# Mutating an antibody Fv against UPF0122 protein GX750_07060

The target is UPF0122 protein GX750_07060 from Clostridia bacterium.

Target sequence: MLDKVTRMAWLYDFYGSLLTEKQRRFVELYYHQDFSLAEIASLTGISRQAVYDLLKRSENALEDYEASLGFLEKYLEQQKIVAQLRELLLKAQVQEDLFRGADQLLTSLLEVYQET

Starting Fv, numbered sequentially along each chain: VH: EVQLVESGGGLVQPGGSLRLSCAASGFTFDLYSDHWVRQAPGKGLEWVASIIPSKGRTYYADSVKGRFTISADTSKNTAYLQMNSLRAEDTAVYYCARPDIIDDNALAYWGQGTLVTVSS VL: DIQMTQSPSSLSASVGDRVTITCRASQSIDNYLAWYQQKPGKAPKLLIYSADTLHSGVPSRFSGSRSGTDFTLTISSLQPEDFATYYCQQTESKSHTFGQGTKVEIK

A model of the two together, with the target as the first chain:
Amino acid sequence: MLDKVTRMAWLYDFYGSLLTEKQRRFVELYYHQDFSLAEIASLTGISRQAVYDLLKRSENALEDYEASLGFLEKYLEQQKIVAQLRELLLKAQVQEDLFRGADQLLTSLLEVYQET
Amino acid sequence: EVQLVESGGGLVQPGGSLRLSCAASGFTFDLYSDHWVRQAPGKGLEWVASIIPSKGRTYYADSVKGRFTISADTSKNTAYLQMNSLRAEDTAVYYCARPDIIDDNALAYWGQGTLVTVSS
Amino acid sequence: DIQMTQSPSSLSASVGDRVTITCRASQSIDNYLAWYQQKPGKAPKLLIYSADTLHSGVPSRFSGSRSGTDFTLTISSLQPEDFATYYCQQTESKSHTFGQGTKVEIK
């Protein structure tokens, strides 16, 4: 399980386009540009509590999409499986050219699911 | 199996600059975050900064924001901490740390630390 | 920012004692809480993550629990190698705040 900030970064990449424009703006100010709640409140002209509530609703929306679709969970499992396979290839002392070829294919497999 | 080695610490005058490096060995994935945590002599742990290299996202403690810059070179499996406008209170052992592969929301891997001393 | 108030600051205990260390978060952090052990001159060592999950290779005498914003590290039967300083850390916010530490000493 990723820490919250890292988790939000990945959920935003998977599901950010499904958020409203206002939700995306607040997530970007807080998580991507690292503004504080007070700074966002000053910038946007609403209260600090309203900023907090909007961010929580946005985070919950991202979590609800993940609960329904599971793209991050599946991606994390694929990363774990690929890591285990790479470790097995190293232990098997596969010929260097074959190992490099296999590793490149595994990298490509992970990159197929990583659309931005 | 992941190993982290910090370097670049030393003695510097107030207002000076240093650049710390954290070289990682072992497998890495674009899910890693790289963290710097410091510990002043006789004091507790203080989180300093983090980066999510695949996303280019950086975060800083208020005490260092604007003076320190965290960066990473994924091709070298190395993270950096550029420290500018150093103050006496920045004197500490600086650790780099990482979570485990995927399943850990805490810092499973730590380097041995590099000492930064800021004094005139 | 989220403050982590750790108690006690220090304690004295004997081998075999049950030891309890508490961290309180200033706001909800869900289960985004880790516990670390640190011995003098060494880097911290992860004990528990996600409030109650034991890290691989950590002895089963260590356990973690959560009640609201109160988090507890328990050592069921203190061993000689457990005399160290213990820290909690929240990972819910961007600033990943540590508690101030608890030093566990030989009585």

Every structure and every statement about binding here comes from computation, not from experimental measurement.

## Light-chain p.Thr91Leu

Predicted affinity increases with light-chain p.Thr91Leu. In CDR-L3, threonine and leucine both form a backbone hydrogen bond with target Lys4, but leucine also rests against target Asp3. The larger side chain probably fills space that threonine leaves open. This mutant replaces the starting design as the baseline.

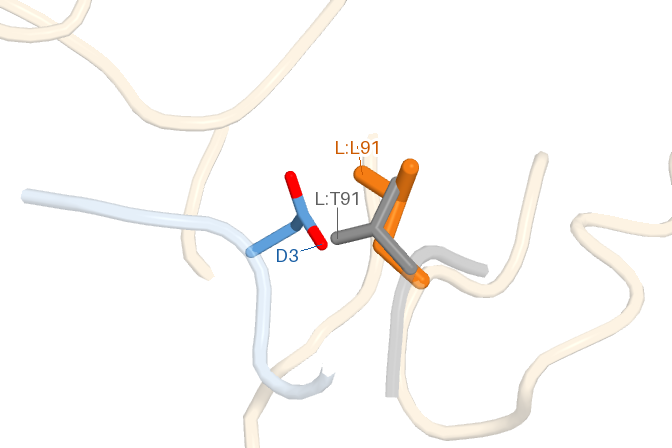
Light-chain p.Thr91Leu beside target Asp3, with the old side chain gray, the new one orange and the target blue. Here and below, any dashes link polar atoms that lie close in one sampled model; a bond that most other predictions lack is treated as absent in the text.

## Heavy-chain p.Phe29Trp

Heavy-chain p.Phe29Trp leaves predicted affinity about the same. The CDR-H1 phenylalanine lies against target Gln79 and Ala83, whereas tryptophan finds no lasting contact. Since the loss costs little, the original ring probably contributes little. The baseline keeps phenylalanine.

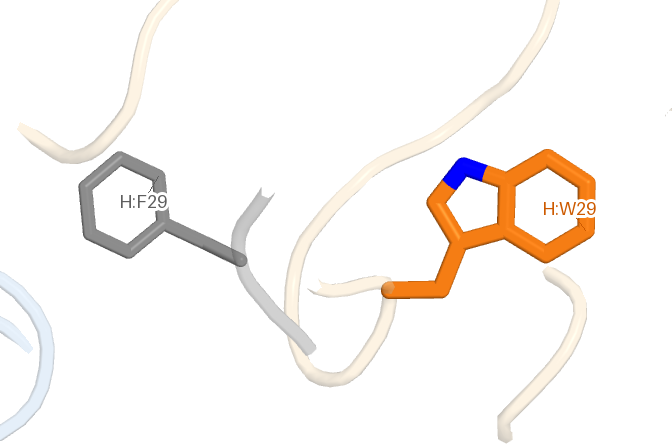
Heavy-chain p.Phe29Trp, with the old binder superimposed on the new pose and no target residue near enough to draw.

## Heavy-chain p.Arg57Tyr

With heavy-chain p.Arg57Tyr, predicted affinity is higher. Like arginine, this CDR-H2 tyrosine touches and hydrogen-bonds to target His32, and it also reaches target Ala9. An aromatic ring against alanine's methyl group is a plausible source of the gain, although CDR-H1 and CDR-H3 contacts also shift. The mutation joins the baseline.

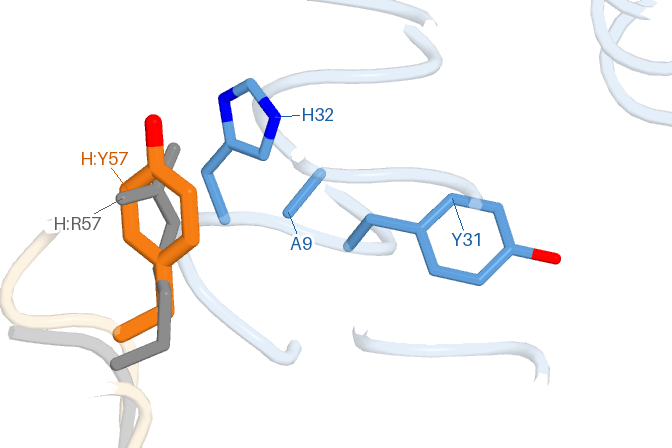
Heavy-chain p.Arg57Tyr with target Ala9, Tyr31 and His32.

## Light-chain p.Tyr32Trp

Predicted affinity is essentially unchanged by light-chain p.Tyr32Trp. The larger CDR-L1 ring keeps tyrosine's contacts with target Asp3 and Lys4 and extends to target Arg7. However, light-chain Leu91 loses its backbone hydrogen bond to target Lys4, which may cancel any benefit. The mutation is not kept.

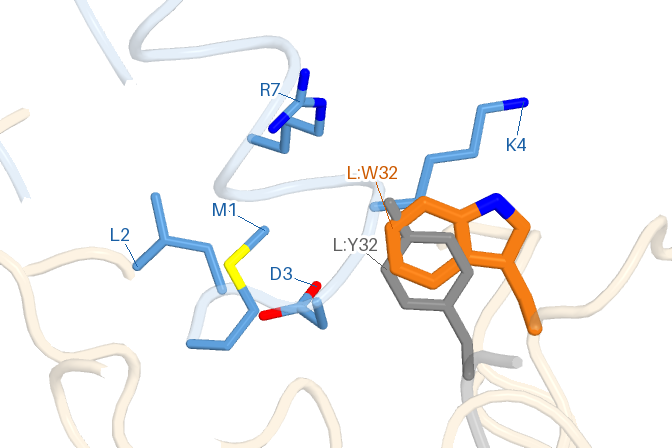
Light-chain p.Tyr32Trp with target Met1, Leu2, Asp3, Lys4 and Arg7.

## Heavy-chain p.Lys55Val/p.Asn105Tyr / light-chain p.Lys94Val

Combining heavy-chain p.Lys55Val/p.Asn105Tyr with light-chain p.Lys94Val makes predicted affinity far lower. In CDR-H2, Val55 touches target Asp13 but cannot reproduce lysine's salt bridge to it. In CDR-L3, Val94 stays against target Val5 and Tyr30 but loses the salt bridge to target Asp34 and the hydrogen bond to target Phe35. In CDR-H3, Tyr105 contacts target Met1 without the former backbone hydrogen bond.

Taking the lysines away from acidic partners is a likely cause, though the mutations cannot be judged separately. The baseline stands.

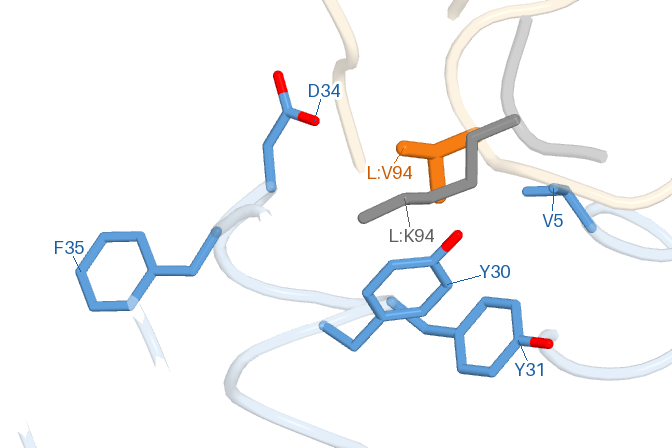
Light-chain p.Lys94Val with target Val5, Tyr30, Tyr31, Asp34 and Phe35.

## Heavy-chain p.Ser33Tyr/p.Lys55Asn / light-chain p.Glu92Trp/p.Ser93Tyr

Predicted affinity decreases sharply when heavy-chain p.Ser33Tyr/p.Lys55Asn accompanies light-chain p.Glu92Trp/p.Ser93Tyr. Heavy-chain Tyr33 engages target Asp3 and Thr6, which serine only grazes, while light-chain Tyr93 remains peripheral. Heavy-chain Asn55 reduces the salt bridge with target Asp13 to a hydrogen bond, and light-chain Trp92 touches target Lys4 without glutamate's charge pairing. The lost electrostatic attraction may outweigh the added aromatic surface. None of these mutations is retained.

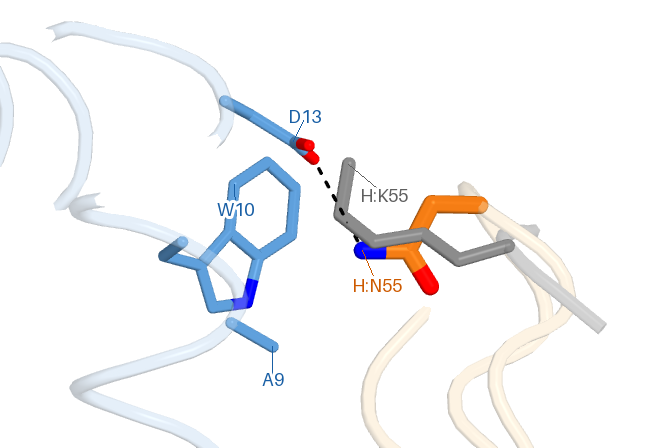
Heavy-chain p.Lys55Asn with target Ala9, Trp10 and Asp13.

## Heavy-chain p.Thr28Gly/p.Phe29Asn/p.Tyr57Thr

The heavy-chain p.Thr28Gly/p.Phe29Asn/p.Tyr57Thr mutant has lower predicted affinity. In CDR-H1, position 28 makes no stable contact in either form, and Asn29 gains a hydrogen bond to target Gln79. Heavy-chain Thr57 preserves the interactions with target His32 but no longer reaches target Ala9. That loss may explain the decrease, although a more flexible CDR-H1 could also contribute. The baseline is unchanged.

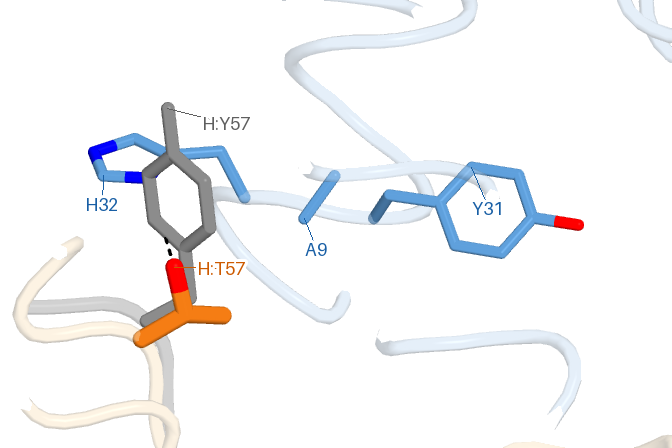
Heavy-chain p.Tyr57Thr with target Ala9, Tyr31 and His32.

## Heavy-chain p.Thr28Val/p.Tyr32Arg / light-chain p.Tyr32Val/p.Glu92Thr

For heavy-chain p.Thr28Val/p.Tyr32Arg together with light-chain p.Tyr32Val/p.Glu92Thr, predicted affinity is lower. Heavy-chain Tyr32 lies against target Leu2 and Leu76, and light-chain Tyr32 against target Asp3 and Lys4; neither replacement holds a contact. Light-chain Thr92 gives up the salt bridge to target Lys4, while heavy-chain position 28 stays uninvolved. Together, the mutations appear to loosen the hold on the target's N-terminal segment, and they are discarded.

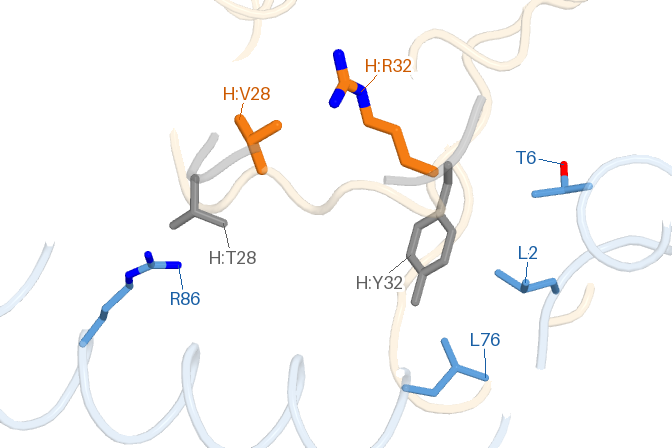
Heavy-chain p.Thr28Val/p.Tyr32Arg with target Leu2, Thr6, Leu76 and Arg86.

## Heavy-chain p.Phe29Ala/p.Tyr32Asp / light-chain p.Lys94Glu

Predicted affinity decreases with heavy-chain p.Phe29Ala/p.Tyr32Asp plus light-chain p.Lys94Glu. Light-chain Glu94 places a negative charge beside target Asp34, probably turning lysine's attraction into repulsion. Heavy-chain Asp32 loses tyrosine's hydrophobic contacts with target Leu2 and Leu76, whereas heavy-chain Ala29 gives up only glancing ones. Both charge reversal and lost packing could contribute. The baseline remains in place.

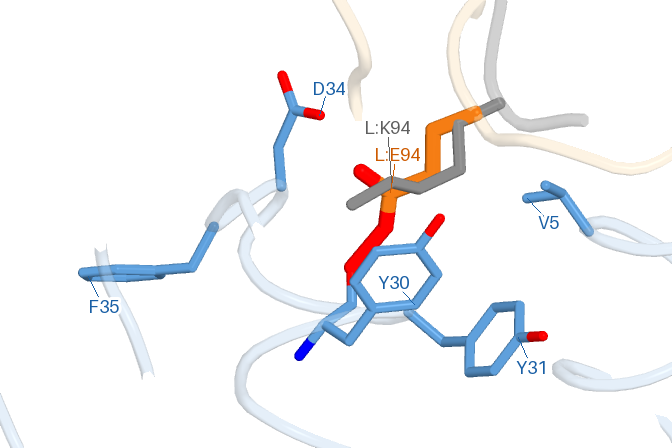
Light-chain p.Lys94Glu with target Val5, Tyr30, Tyr31, Asp34 and Phe35.

## Heavy-chain p.Tyr57Asn

On its own, heavy-chain p.Tyr57Asn gives lower predicted affinity. Asparagine still touches target His32 but loses both the hydrogen bond to it and the contact with target Ala9. Arginine and threonine also miss that alanine, suggesting that tyrosine's advantage lies in spanning both target residues. Tyrosine stays.

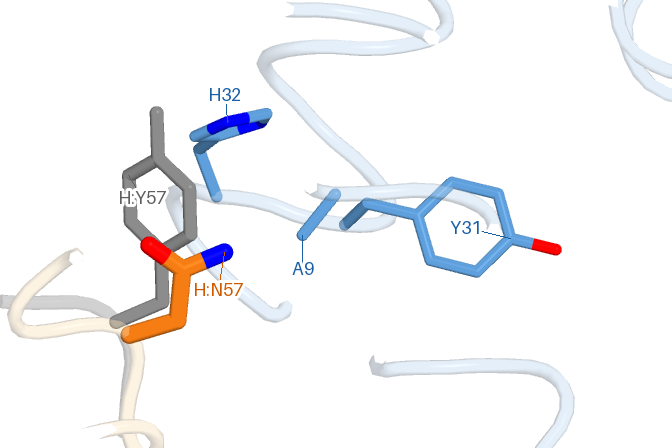
Heavy-chain p.Tyr57Asn with target Ala9, Tyr31 and His32.

## Light-chain p.Tyr32Gln

Light-chain p.Tyr32Gln has little effect on predicted affinity. Glutamine remains against target Asp3 and trades tyrosine's contact with target Lys4 for a hydrogen bond to the backbone of target Leu2. An aromatic ring therefore seems optional here, perhaps provided that the side chain reaches the target, as the shorter valine does not. The baseline keeps tyrosine.

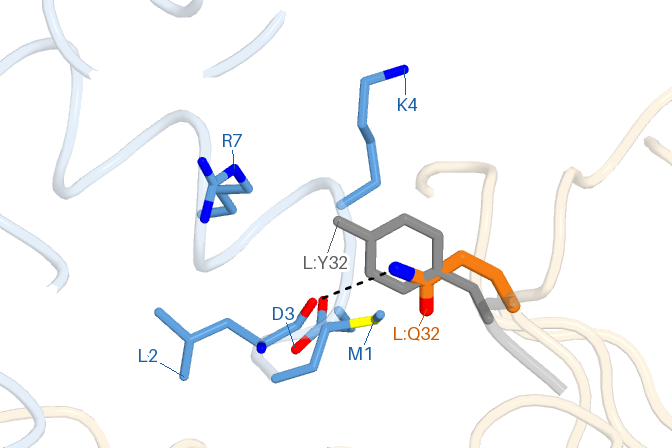
Light-chain p.Tyr32Gln with target Met1, Leu2, Asp3, Lys4 and Arg7.

## Heavy-chain p.Asn105Gly

Predicted affinity holds roughly steady with heavy-chain p.Asn105Gly. This CDR-H3 position loses its contact with target Leu2 but keeps its hydrogen bond to target Met1, which runs between backbones and needs no side chain. Neighboring heavy-chain Asp104 gains a similar bond. The asparagine side chain appears dispensable, but the mutant is not adopted.

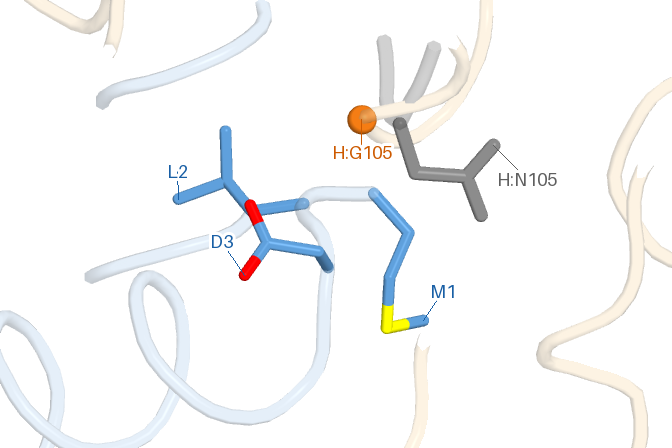
Heavy-chain p.Asn105Gly with target Met1, Leu2 and Asp3.

## Heavy-chain p.Leu31Val/p.Ile102Phe / light-chain p.Glu92Tyr

When heavy-chain p.Leu31Val/p.Ile102Phe is paired with light-chain p.Glu92Tyr, predicted affinity increases. In CDR-H1, the baseline's Leu31 touches target Gln79, whereas the smaller valine settles among target Leu2, Trp10, Tyr75 and Leu76. In CDR-H3, Phe102 lies against target Gln79 and Lys80, where isoleucine only brushes the lysine. Light-chain Tyr92 replaces the salt bridge to target Lys4 with hydrogen bonds to target Lys4 and Lys56, which neither tryptophan nor threonine makes.

A closer hydrophobic fit with preserved polar bonding may explain the gain, though no mutation is tested alone. All three enter the baseline.

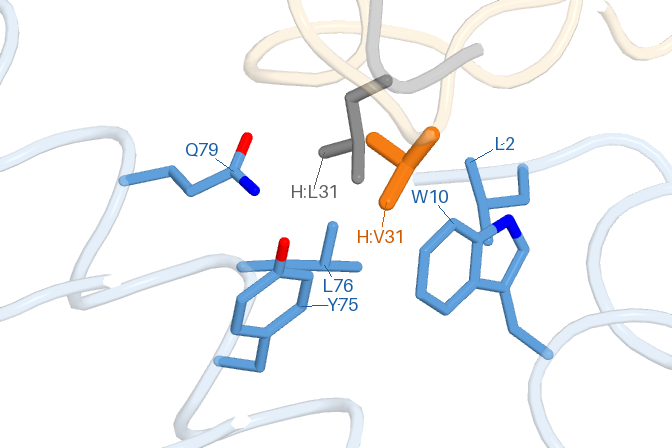
Heavy-chain p.Leu31Val with target Leu2, Trp10, Tyr75, Leu76 and Gln79.

## Heavy-chain p.Asp30Met/p.Ser54Arg/p.Tyr57Thr / light-chain p.Leu91Lys

Predicted affinity is much lower for heavy-chain p.Asp30Met/p.Ser54Arg/p.Tyr57Thr with light-chain p.Leu91Lys. Heavy-chain Met30 loses aspartate's hydrogen bonds to target Tyr75, Gln79 and Gln114, and adjacent heavy-chain Val31 loses target Leu2, Trp10 and Tyr75. Heavy-chain Thr57 again misses target Ala9. New salt bridges, from heavy-chain Arg54 to target Asp13 and from light-chain Lys91 to target Asp3, apparently cannot compensate. The mutant is set aside.

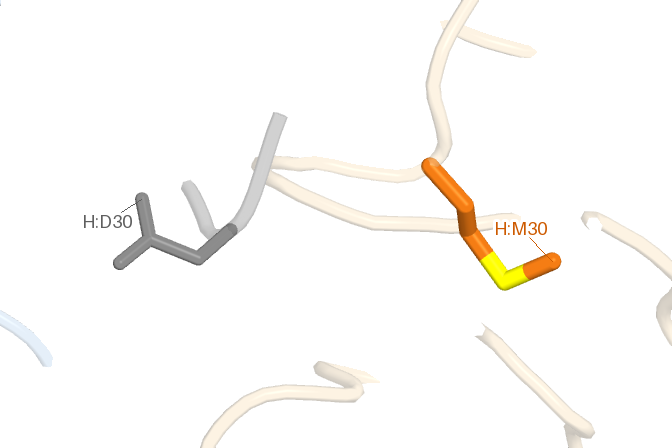
Heavy-chain p.Asp30Met, with the old binder superimposed on the new pose and no target residue near enough to draw.

## Heavy-chain p.Asp30Gly/p.Asp103Ala/p.Asn105Gly / light-chain p.Ser93Gly

Heavy-chain p.Asp30Gly/p.Asp103Ala/p.Asn105Gly combined with light-chain p.Ser93Gly yields higher predicted affinity. Heavy-chain Gly30 replaces aspartate's network with just a backbone hydrogen bond to target Gln79, and heavy-chain Gly105 only skims target Met1 and Leu2, which asparagine contacts more fully. Heavy-chain position 103 and light-chain position 93 have little or no contact before or after.

Elsewhere, heavy-chain Ile52, Lys55 and Ile101 gain contacts with target Trp10, Ala9 and Gln79, respectively, while CDR-H3 loses others. The contacts do not clearly explain the increase. All four mutations are carried forward.

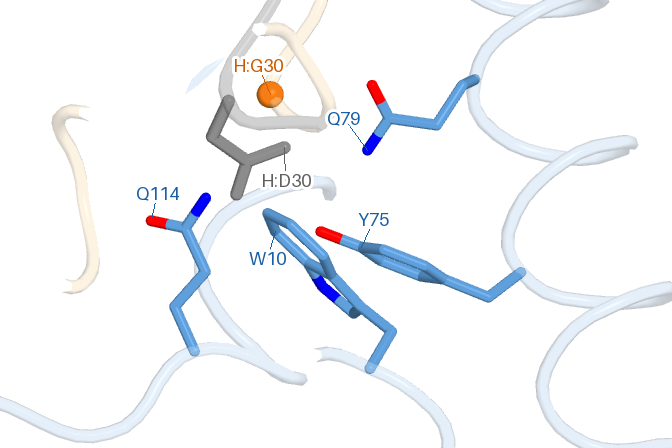
Heavy-chain p.Asp30Gly with target Trp10, Tyr75, Gln79 and Gln114.

## Light-chain p.His96Trp

With light-chain p.His96Trp, predicted affinity is about the same. This CDR-L3 position switches its contact from target Asp3 to target Val5, while light-chain Lys94 loses its own contact with that valine. The larger ring seems merely to redistribute the packing, and histidine is retained.

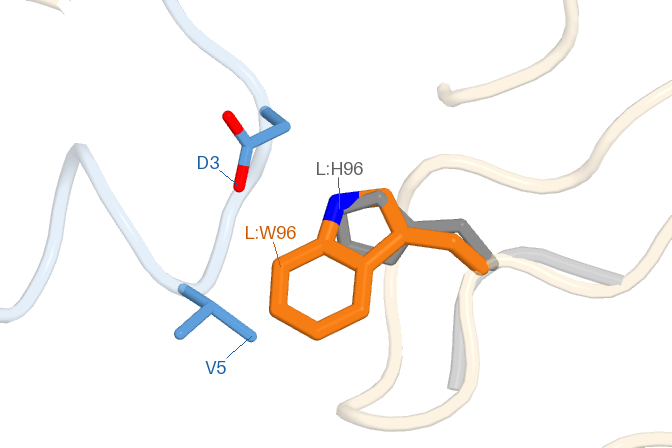
Light-chain p.His96Trp with target Asp3 and Val5.

## The final design

The best design carries heavy-chain p.Asp30Gly/p.Leu31Val/p.Arg57Tyr/p.Ile102Phe/p.Asp103Ala/p.Asn105Gly and light-chain p.Thr91Leu/p.Glu92Tyr/p.Ser93Gly. Its predicted affinity is far higher than that of the starting Fv, and its interface is modelled with confidence.

Final sequence: VH: EVQLVESGGGLVQPGGSLRLSCAASGFTFGVYSDHWVRQAPGKGLEWVASIIPSKGYTYYADSVKGRFTISADTSKNTAYLQMNSLRAEDTAVYYCARPDIFADGALAYWGQGTLVTVSS VL: DIQMTQSPSSLSASVGDRVTITCRASQSIDNYLAWYQQKPGKAPKLLIYSADTLHSGVPSRFSGSRSGTDFTLTISSLQPEDFATYYCQQLYGKSHTFGQGTKVEIK

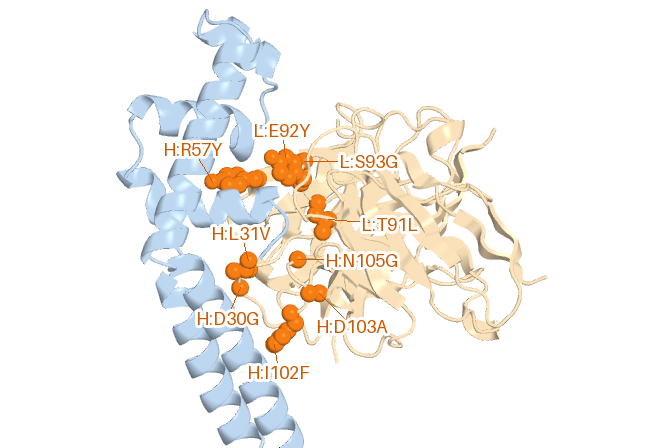
The final complex, with the target pale blue, the binder pale orange and side chains that differ from the start as orange spheres.

## What this target wants from a binder

The predictions most clearly favor tyrosine at heavy-chain 57, spanning target Ala9 and His32, and leucine at light-chain 91, against target Asp3. Each is supported by a single mutation.

Evidence from combinations favors lysines at heavy-chain 55 and light-chain 94, paired with target Asp13 and Asp34, respectively. It also favors a compact hydrophobic residue at heavy-chain 31 among target Leu2, Trp10, Tyr75 and Leu76, an aromatic ring at heavy-chain 102 beside target Lys80, and a hydrogen-bonding tyrosine at light-chain 92 facing target Lys4 and Lys56. Small residues at heavy-chain 30, 103 and 105 and light-chain 93 are favored as a group.

The predictions argue against shortening heavy-chain Tyr57 and, less directly, against removing the positive charge of either lysine or putting a charge at heavy-chain 32. Tryptophan at heavy-chain 29 or light-chain 32 or 96 brings no predicted benefit, and extra salt bridges are not favored when they come with the loss of established packing and hydrogen bonds.